The target was eukaryotic translation initiation factor 1b (isoform X2, from Bilateria), a member of the eIF1 family, which helps ribosomes select start codons. Its site spanned two helices and neighbouring loops, mixing hydrophobic and charged side chains.

Target sequence: MSTIQNLQSFGTEDYIHIRIQQRNGRKTLTTVQGIADDYDKKKLVKAFKKKFACNGTVIEHPEYGEVIQLQGDQRKNICQFLLEVGIVKEEQLKVHGF

The starting design, an 85-residue minibinder: NNELEVFSEESEAEQERLGRQLLNYVRGMSEGERARAIRERVREFARAGMSRQSILATLVRMRRMTEDPILREQIFDVIIEVYVQ

A model of the two together, with the target as the first chain:
């Protein structure tokens, strides 16, 4: 009867996670995880490619849903974007790898 | 340099007021005209000396004031255009 099990997951803060990933060959990727589903991530990637002069794509992850991948270290650019366009508040943003 | 300290730092209250005013204005329009009206108002804000940041903040506040999914998408399209340009 109860939806209390869902309340346990509901009570955690929703964060947007920004990570970099380096692999052999030193190619850097930036990933952005957790942007709410009512934002069109394909439109966001198109804007990022124009504004940051980088390649990018949206990947569907089984656990995390849509994840944006951008070429290069775009952590600063993405943080600035998300705050300026109001997708997140600063306390909802976690930047990893600094 | 002749920098104008024109009010380009719109207060949060003024951004809220302008966002609500614009929302009320476009709600009276057909859906087909809303995006154009928002873009025209953004150009007016820029000509009046509002900074890009203030314009973005105003549009973000406007978007938060409505639950209409079509209008929210139209406002977000303009937000992205302002950010990219």
């Amino acid at each position: 009867m109860s939806t209390i099990q869902n309340l346990q997951s509901f009570g955690t803060e929703d964060y947007i996670h920004i990570r970099i990933q380096q692999r052999n060959g030193r190619k850097t990727l930036t990933t952005v995880q957790g942007i709410a589903d009512d934002y069109d991530k394909k439109k966001l990637v198109k804007a990022f490619k124009k504004k940051f002069a980088c390649n990018g794509t949206v990947i569907e992850h089984p656990e995390y849903g849509e994840v944006i991948q951008l070429q290069g270290d775009q952590r600063k650019n993405i943080c600035q974007f998300l705050l300026e366009v109001g997708i997140v508040k600063e306390e909802q943003l976690k930047v990893h790898g600094f | 340099n002749n920098e104008l300290e024109v009010f380009s730092e719109e207060s949060e209250a003024e951004q809220e007021r302008l966002g609500r005013q614009l929302l009320n204005y476009v709600r009276g329009m057909s859906e087909g005209e809303r995006a154009r009206a928002i873009r025209e108002r953004v150009r007016e804000f820029a000509r009046a000396g509002m900074s890009r940041q203030s314009i973005l903040a105003t549009l973000v506040r406007m978007r938060r004031m409505t639950e209409d999914p079509i209008l929210r998408e139209q406002i977000f399209d303009v937000i992205i255009e302002v950010y990219v340009q």

All structures and binding effects described here were computed, and none was measured. The binder faced the site with its third and fourth helices. Each round mutated the working design, meaning the best binder so far, and was judged against it.

Round 1 combined p.Arg63Lys and p.Val84Tyr, and predicted binding went down sharply. In the binder's third helix, Arg63 had formed a salt bridge with target Asp38 and had both hydrogen-bonded to and rested against target Tyr39. In the fourth, Val84 had touched target Ala47 and Lys50. The variant could not be placed reliably on the target, and neither mutation could be blamed alone.

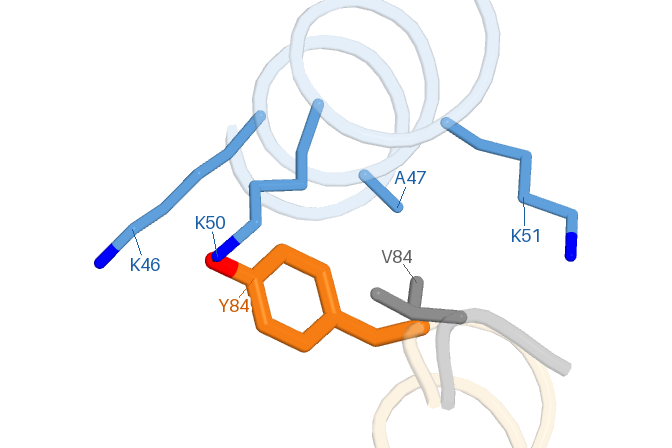
The p.Val84Tyr mutation beside target Lys46, Ala47, Lys50 and Lys51, with the old side chain gray, the new one orange and target residues blue. These views use one predicted model apiece and draw its polar contacts as dashes; the description keeps to bonds found in a majority of the models.

In round 2, the p.Arg63Gly variant was predicted to engage the target less strongly than the working design did. Glycine made no lasting target contact, so the cost probably reflected losing arginine's charge, hydrogen bonding and packing together.

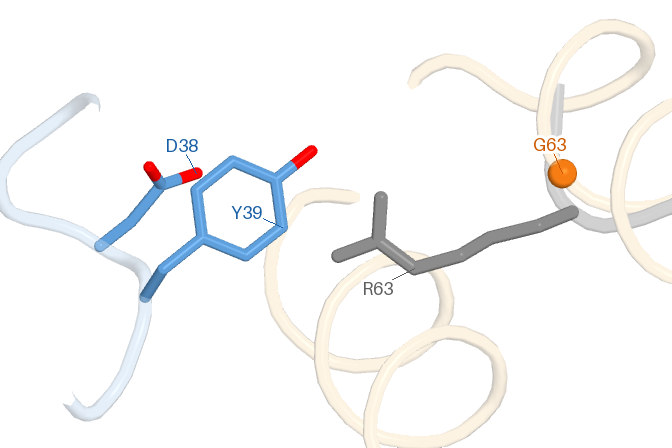
The p.Arg63Gly mutation with target Asp38 and Tyr39.

As for round 3's p.Ile79Gln and p.Val84Met, the binder ended up binding better in the model. In the fourth helix, Ile79 had leaned on target Val85, whereas glutamine hydrogen-bonded to that residue's backbone. The longer, flexible Met84 kept valine's contacts and also reached target Lys51. Binder Tyr83 gained contact with target Glu84, although binder Arg64 and Tyr83 each lost a hydrogen bond and Val60 left target Val85. Both mutations entered the working design, their separate contributions unresolved.

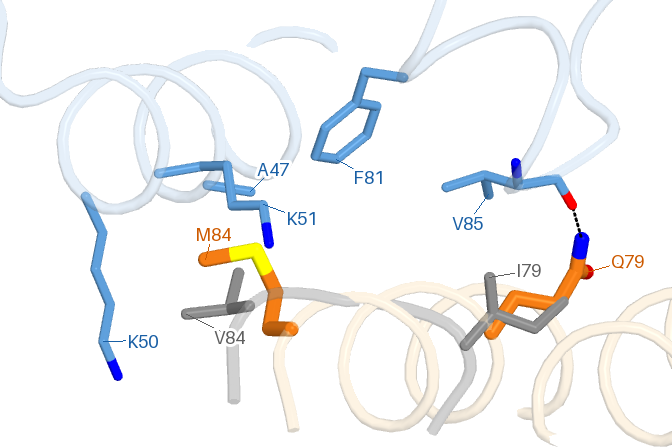
The p.Val84Met and p.Ile79Gln mutations with target Ala47, Lys50, Lys51, Phe81 and Val85.

As a result of p.Arg63Val in round 4, much predicted affinity was lost. Binder Arg63 had by then added a hydrogen bond to the backbone of target Asp38. A short, nonpolar valine could supply none of these polar interactions, and no dependable bound arrangement emerged.

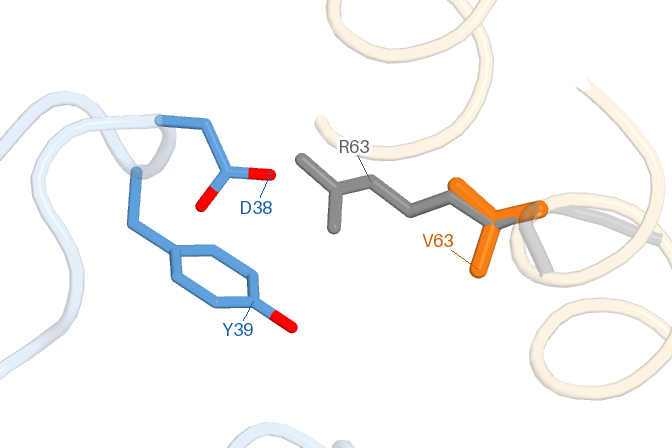
The p.Arg63Val variant laid onto the earlier design's pose, with target Asp38 and Tyr39.

Against the working design, round 5's p.Phe76Trp ranked far lower for predicted binding. Phe76, in the binder's fourth helix, had nestled against target Tyr39, Leu44 and Ile87. Tryptophan kept these and added contact with target Asp40, including a hydrogen bond to its backbone. However, the binder shifted and, despite some new contacts elsewhere, lost the hydrogen bonds from its Arg63 to target Tyr39 and its Gln79 to target Val85. The larger ring apparently fitted only at its neighbours' expense.

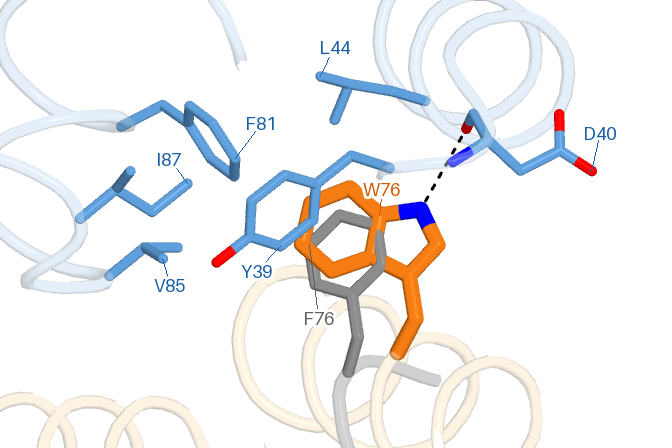
The p.Phe76Trp mutation with target Tyr39, Asp40, Leu44 and Ile87.

The p.Leu23Phe variant of round 6 was predicted to bind more strongly. Neither side chain at this first-helix position touched the target consistently, so the contacts did not explain the gain. Phe23 was carried forward.

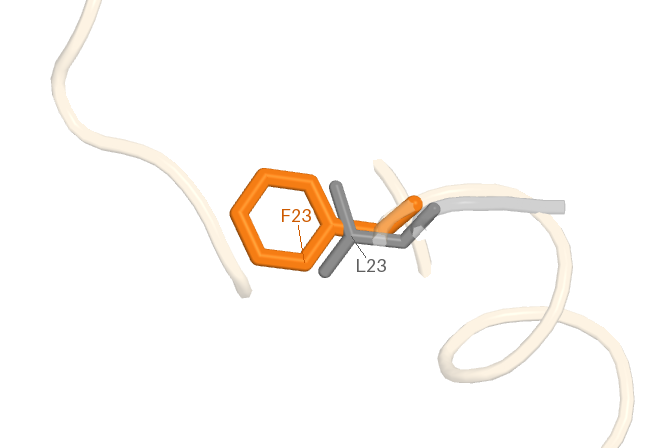
The p.Leu23Phe mutation, with no target residue close enough to be drawn.

With p.Arg72Asn and p.Gln79Leu in round 7, predicted binding went down steeply. In the binder's fourth helix, the neutral Asn72 gave up arginine's salt bridge to target Asp38, while Leu79 exchanged glutamine's hydrogen bond for nonpolar contact with target Val85. Binder Phe76 also lost touch with target Ile87. Either polar loss could have mattered.

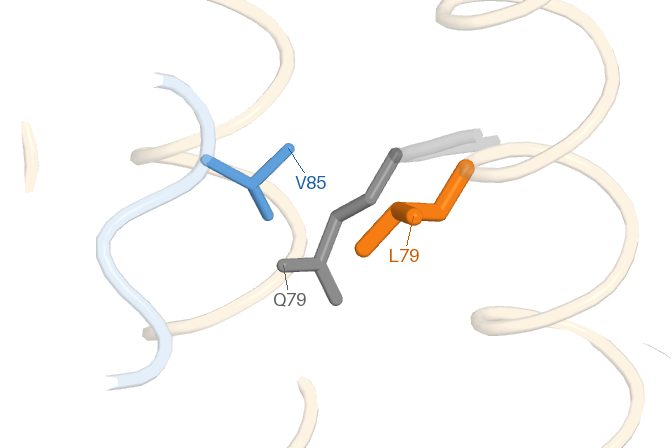
The p.Gln79Leu mutation with target Val85.

In round 8, the p.Val60Tyr variant engaged the modelled target far less strongly than the working design did. Both side chains at this third-helix position lay against target Gly86, so the contacts offered no clear explanation. Possibly a large ring had too little room so near the target's backbone.

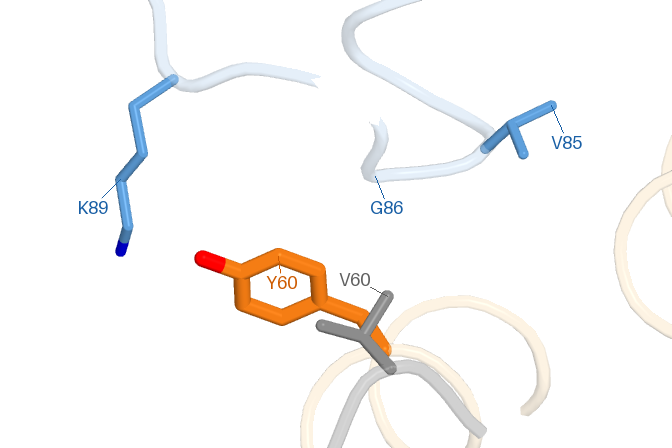
The p.Val60Tyr mutation with target Val85, Gly86 and Lys89.

As for p.Met84Trp in round 9, the binder was predicted to end up binding much worse. Tryptophan kept target Ala47 and Lys51, left Lys50, and reached the target's Phe48, Phe52 and Phe81, while binder Glu73 lost its packing against target Lys43. The rigid ring may have suited this surface less well than a pliable methionine, despite having more aromatic neighbours.

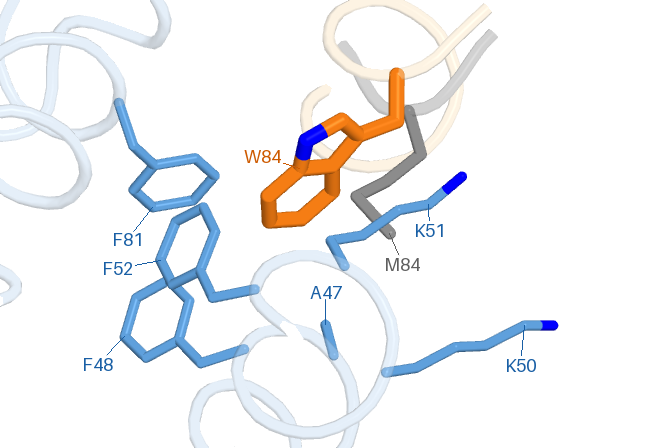
The p.Met84Trp mutation with target Ala47, Phe48, Lys50, Lys51, Phe52 and Phe81.

Round 10 brought p.Phe76Leu, and computed affinity was lost as a result. Leucine still met target Tyr39 and Ile87 but no longer reached Leu44, and binder Arg63 lost its hydrogen bond to the backbone of target Asp38. Leucine seemingly occupied the same space while making poorer use of it.

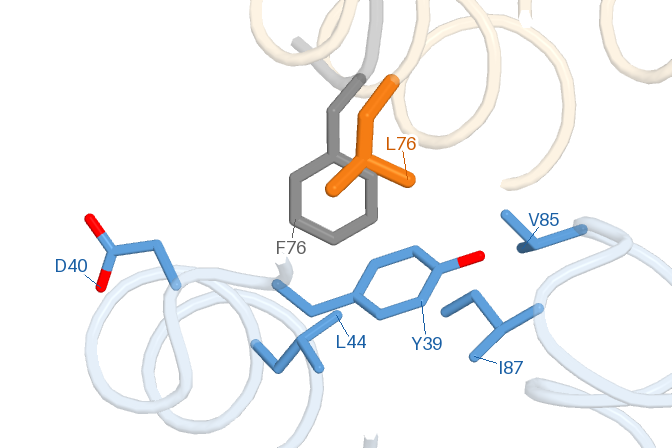
The p.Phe76Leu mutation with target Tyr39, Leu44 and Ile87.

Round 11's variant, carrying p.Gln53His and p.Arg63Tyr, ranked far below the working design for predicted binding. Binder Gln53, in the third helix, had made no stable target contact, whereas Arg63 had held target Asp38 and Tyr39. The model found no trustworthy placement. Losing arginine was the likelier cause, given earlier rounds, but the mutations were not separated.

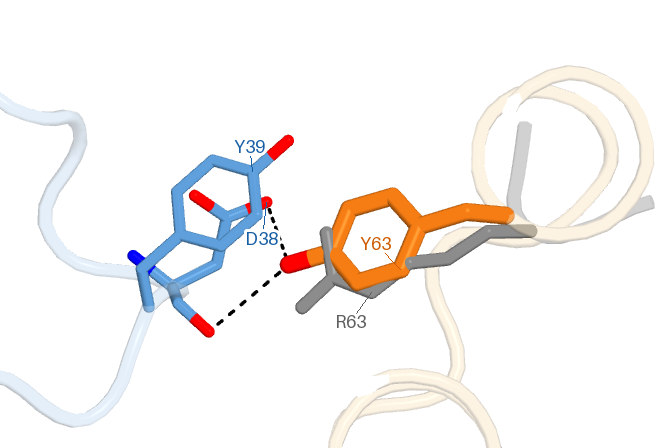
The p.Arg63Tyr mutation with target Asp38 and Tyr39.

The p.Met84Val variant of round 12 was expected to bind much less strongly. Valine retained target Ala47 and Lys50 but fell short of Lys51, and binder Arg52 sat near that lysine's like charge. This reversal isolated one of round 3's mutations and suggested that methionine's reach mattered.

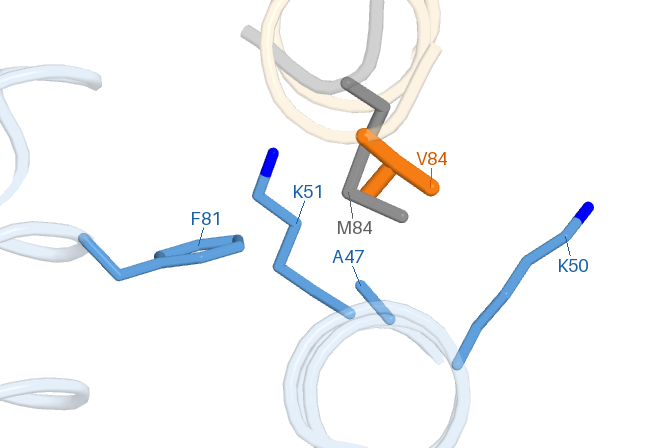
The p.Met84Val mutation with target Ala47, Lys50, Lys51 and Phe81.

With p.Gln79Tyr in round 13, predicted binding fell sharply. Binder Gln79 had hydrogen-bonded to the backbone of target Val85, and the variant yielded no credible bound arrangement. Tyrosine can also donate a hydrogen bond, but its bulky ring perhaps could not position the donor as glutamine had.

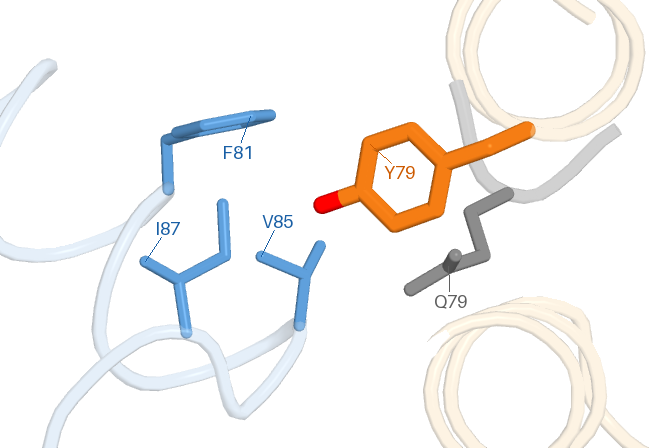
The p.Gln79Tyr mutation with target Phe81, Val85 and Ile87.

In round 14, the p.Leu56Pro variant was predicted to engage the target far more weakly than the working design did. Binder Leu56 had rested on target Val85, whereas proline touched target Glu84 instead. Lacking a backbone amide hydrogen, proline may also have distorted the third helix.

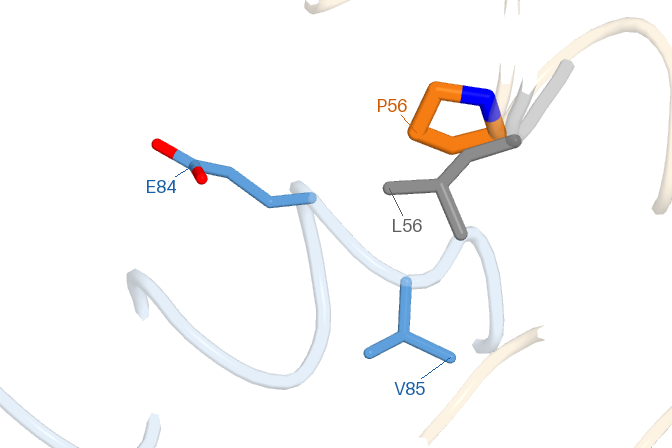
The p.Leu56Pro mutation with target Glu84 and Val85.

As for p.Phe76Gly in round 15, the binder ended up with much better predicted binding. Glycine only grazed target Tyr39, abandoning the ring's hydrophobic contacts, and binder Glu73 and Asp77 lost their salt bridges to target Lys43. In exchange, binder Arg72 and Glu73 settled against target Asp38, with Glu73 forming a backbone-to-backbone hydrogen bond to it. Removing the side chain plausibly let the helix approach this loop, which phenylalanine, tryptophan and leucine would all have obstructed. Gly76 joined the working design.

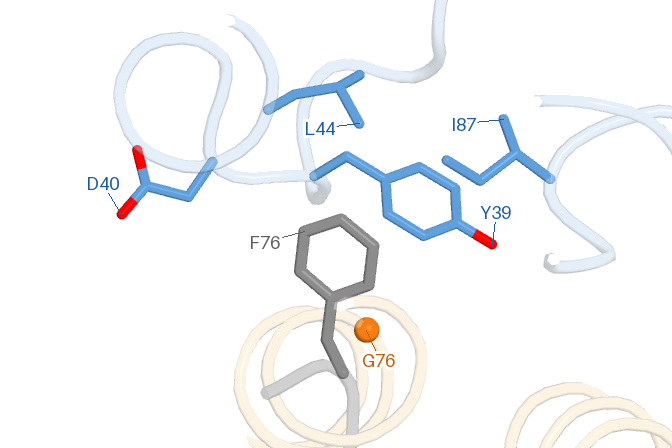
The p.Phe76Gly mutation with target Tyr39, Asp40, Leu44 and Ile87.

As a result of p.Gly76Leu and p.Tyr83Ala in round 16, predicted affinity dropped greatly. Binder Leu76 pressed on target Tyr39, and the new contacts with target Asp38 vanished as the salt bridges to target Lys43 returned. In the same helix, Ala83 kept target Phe81 and Val85 but lost tyrosine's contact with Lys51 and its packing and hydrogen bond with Glu84. Either mutation could have contributed.

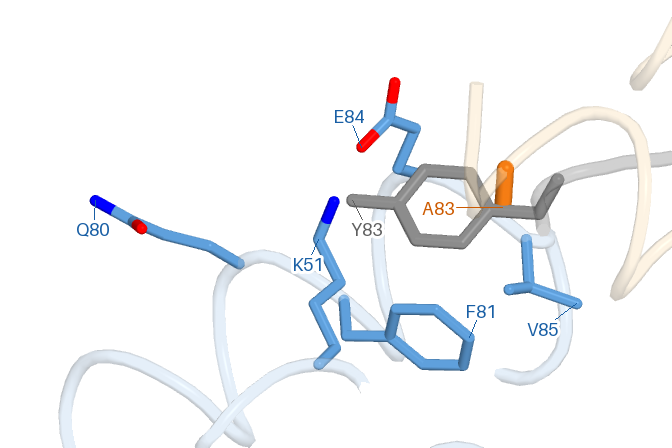
The p.Tyr83Ala mutation with target Lys51, Phe81, Glu84 and Val85.

The best design was therefore that of round 15, carrying p.Leu23Phe, p.Phe76Gly, p.Ile79Gln and p.Val84Met. It was predicted to bind far better than the starting design, with a confidently modelled interface.

Final sequence: NNELEVFSEESEAEQERLGRQLFNYVRGMSEGERARAIRERVREFARAGMSRQSILATLVRMRRMTEDPILREQIGDVQIEVYMQ

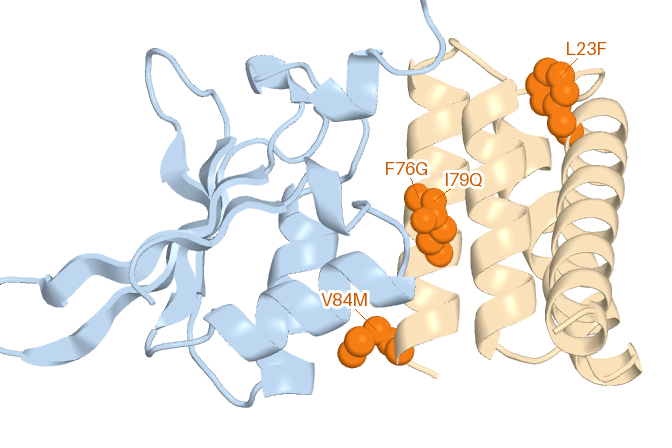
The whole final complex, with the target pale blue, the binder pale orange and side chains differing from the start as orange spheres.

The predictions favored a binder that held the target's Asp38–Tyr39 loop closely, with arginine at binder position 63 and glycine at 76, which appeared to leave room for backbone pairing. Binder Arg72 supplied a second salt bridge there, though it was never tested alone. Near target Val85 and Gly86, they favored leucine at binder position 56, a compact valine at 60 and a hydrogen-bonding glutamine at 79. Across target Ala47, Lys50, Lys51 and Phe81, they favored a long, flexible methionine at binder position 84, beside Tyr83, which also lacked a separate test. Phenylalanine at binder position 23 helped for unexplained reasons. They disfavored replacing binder Arg63, shortening Met84, putting proline at 56, and introducing large rings at 60, 76, 79 or 84, even where a ring touched more of the target.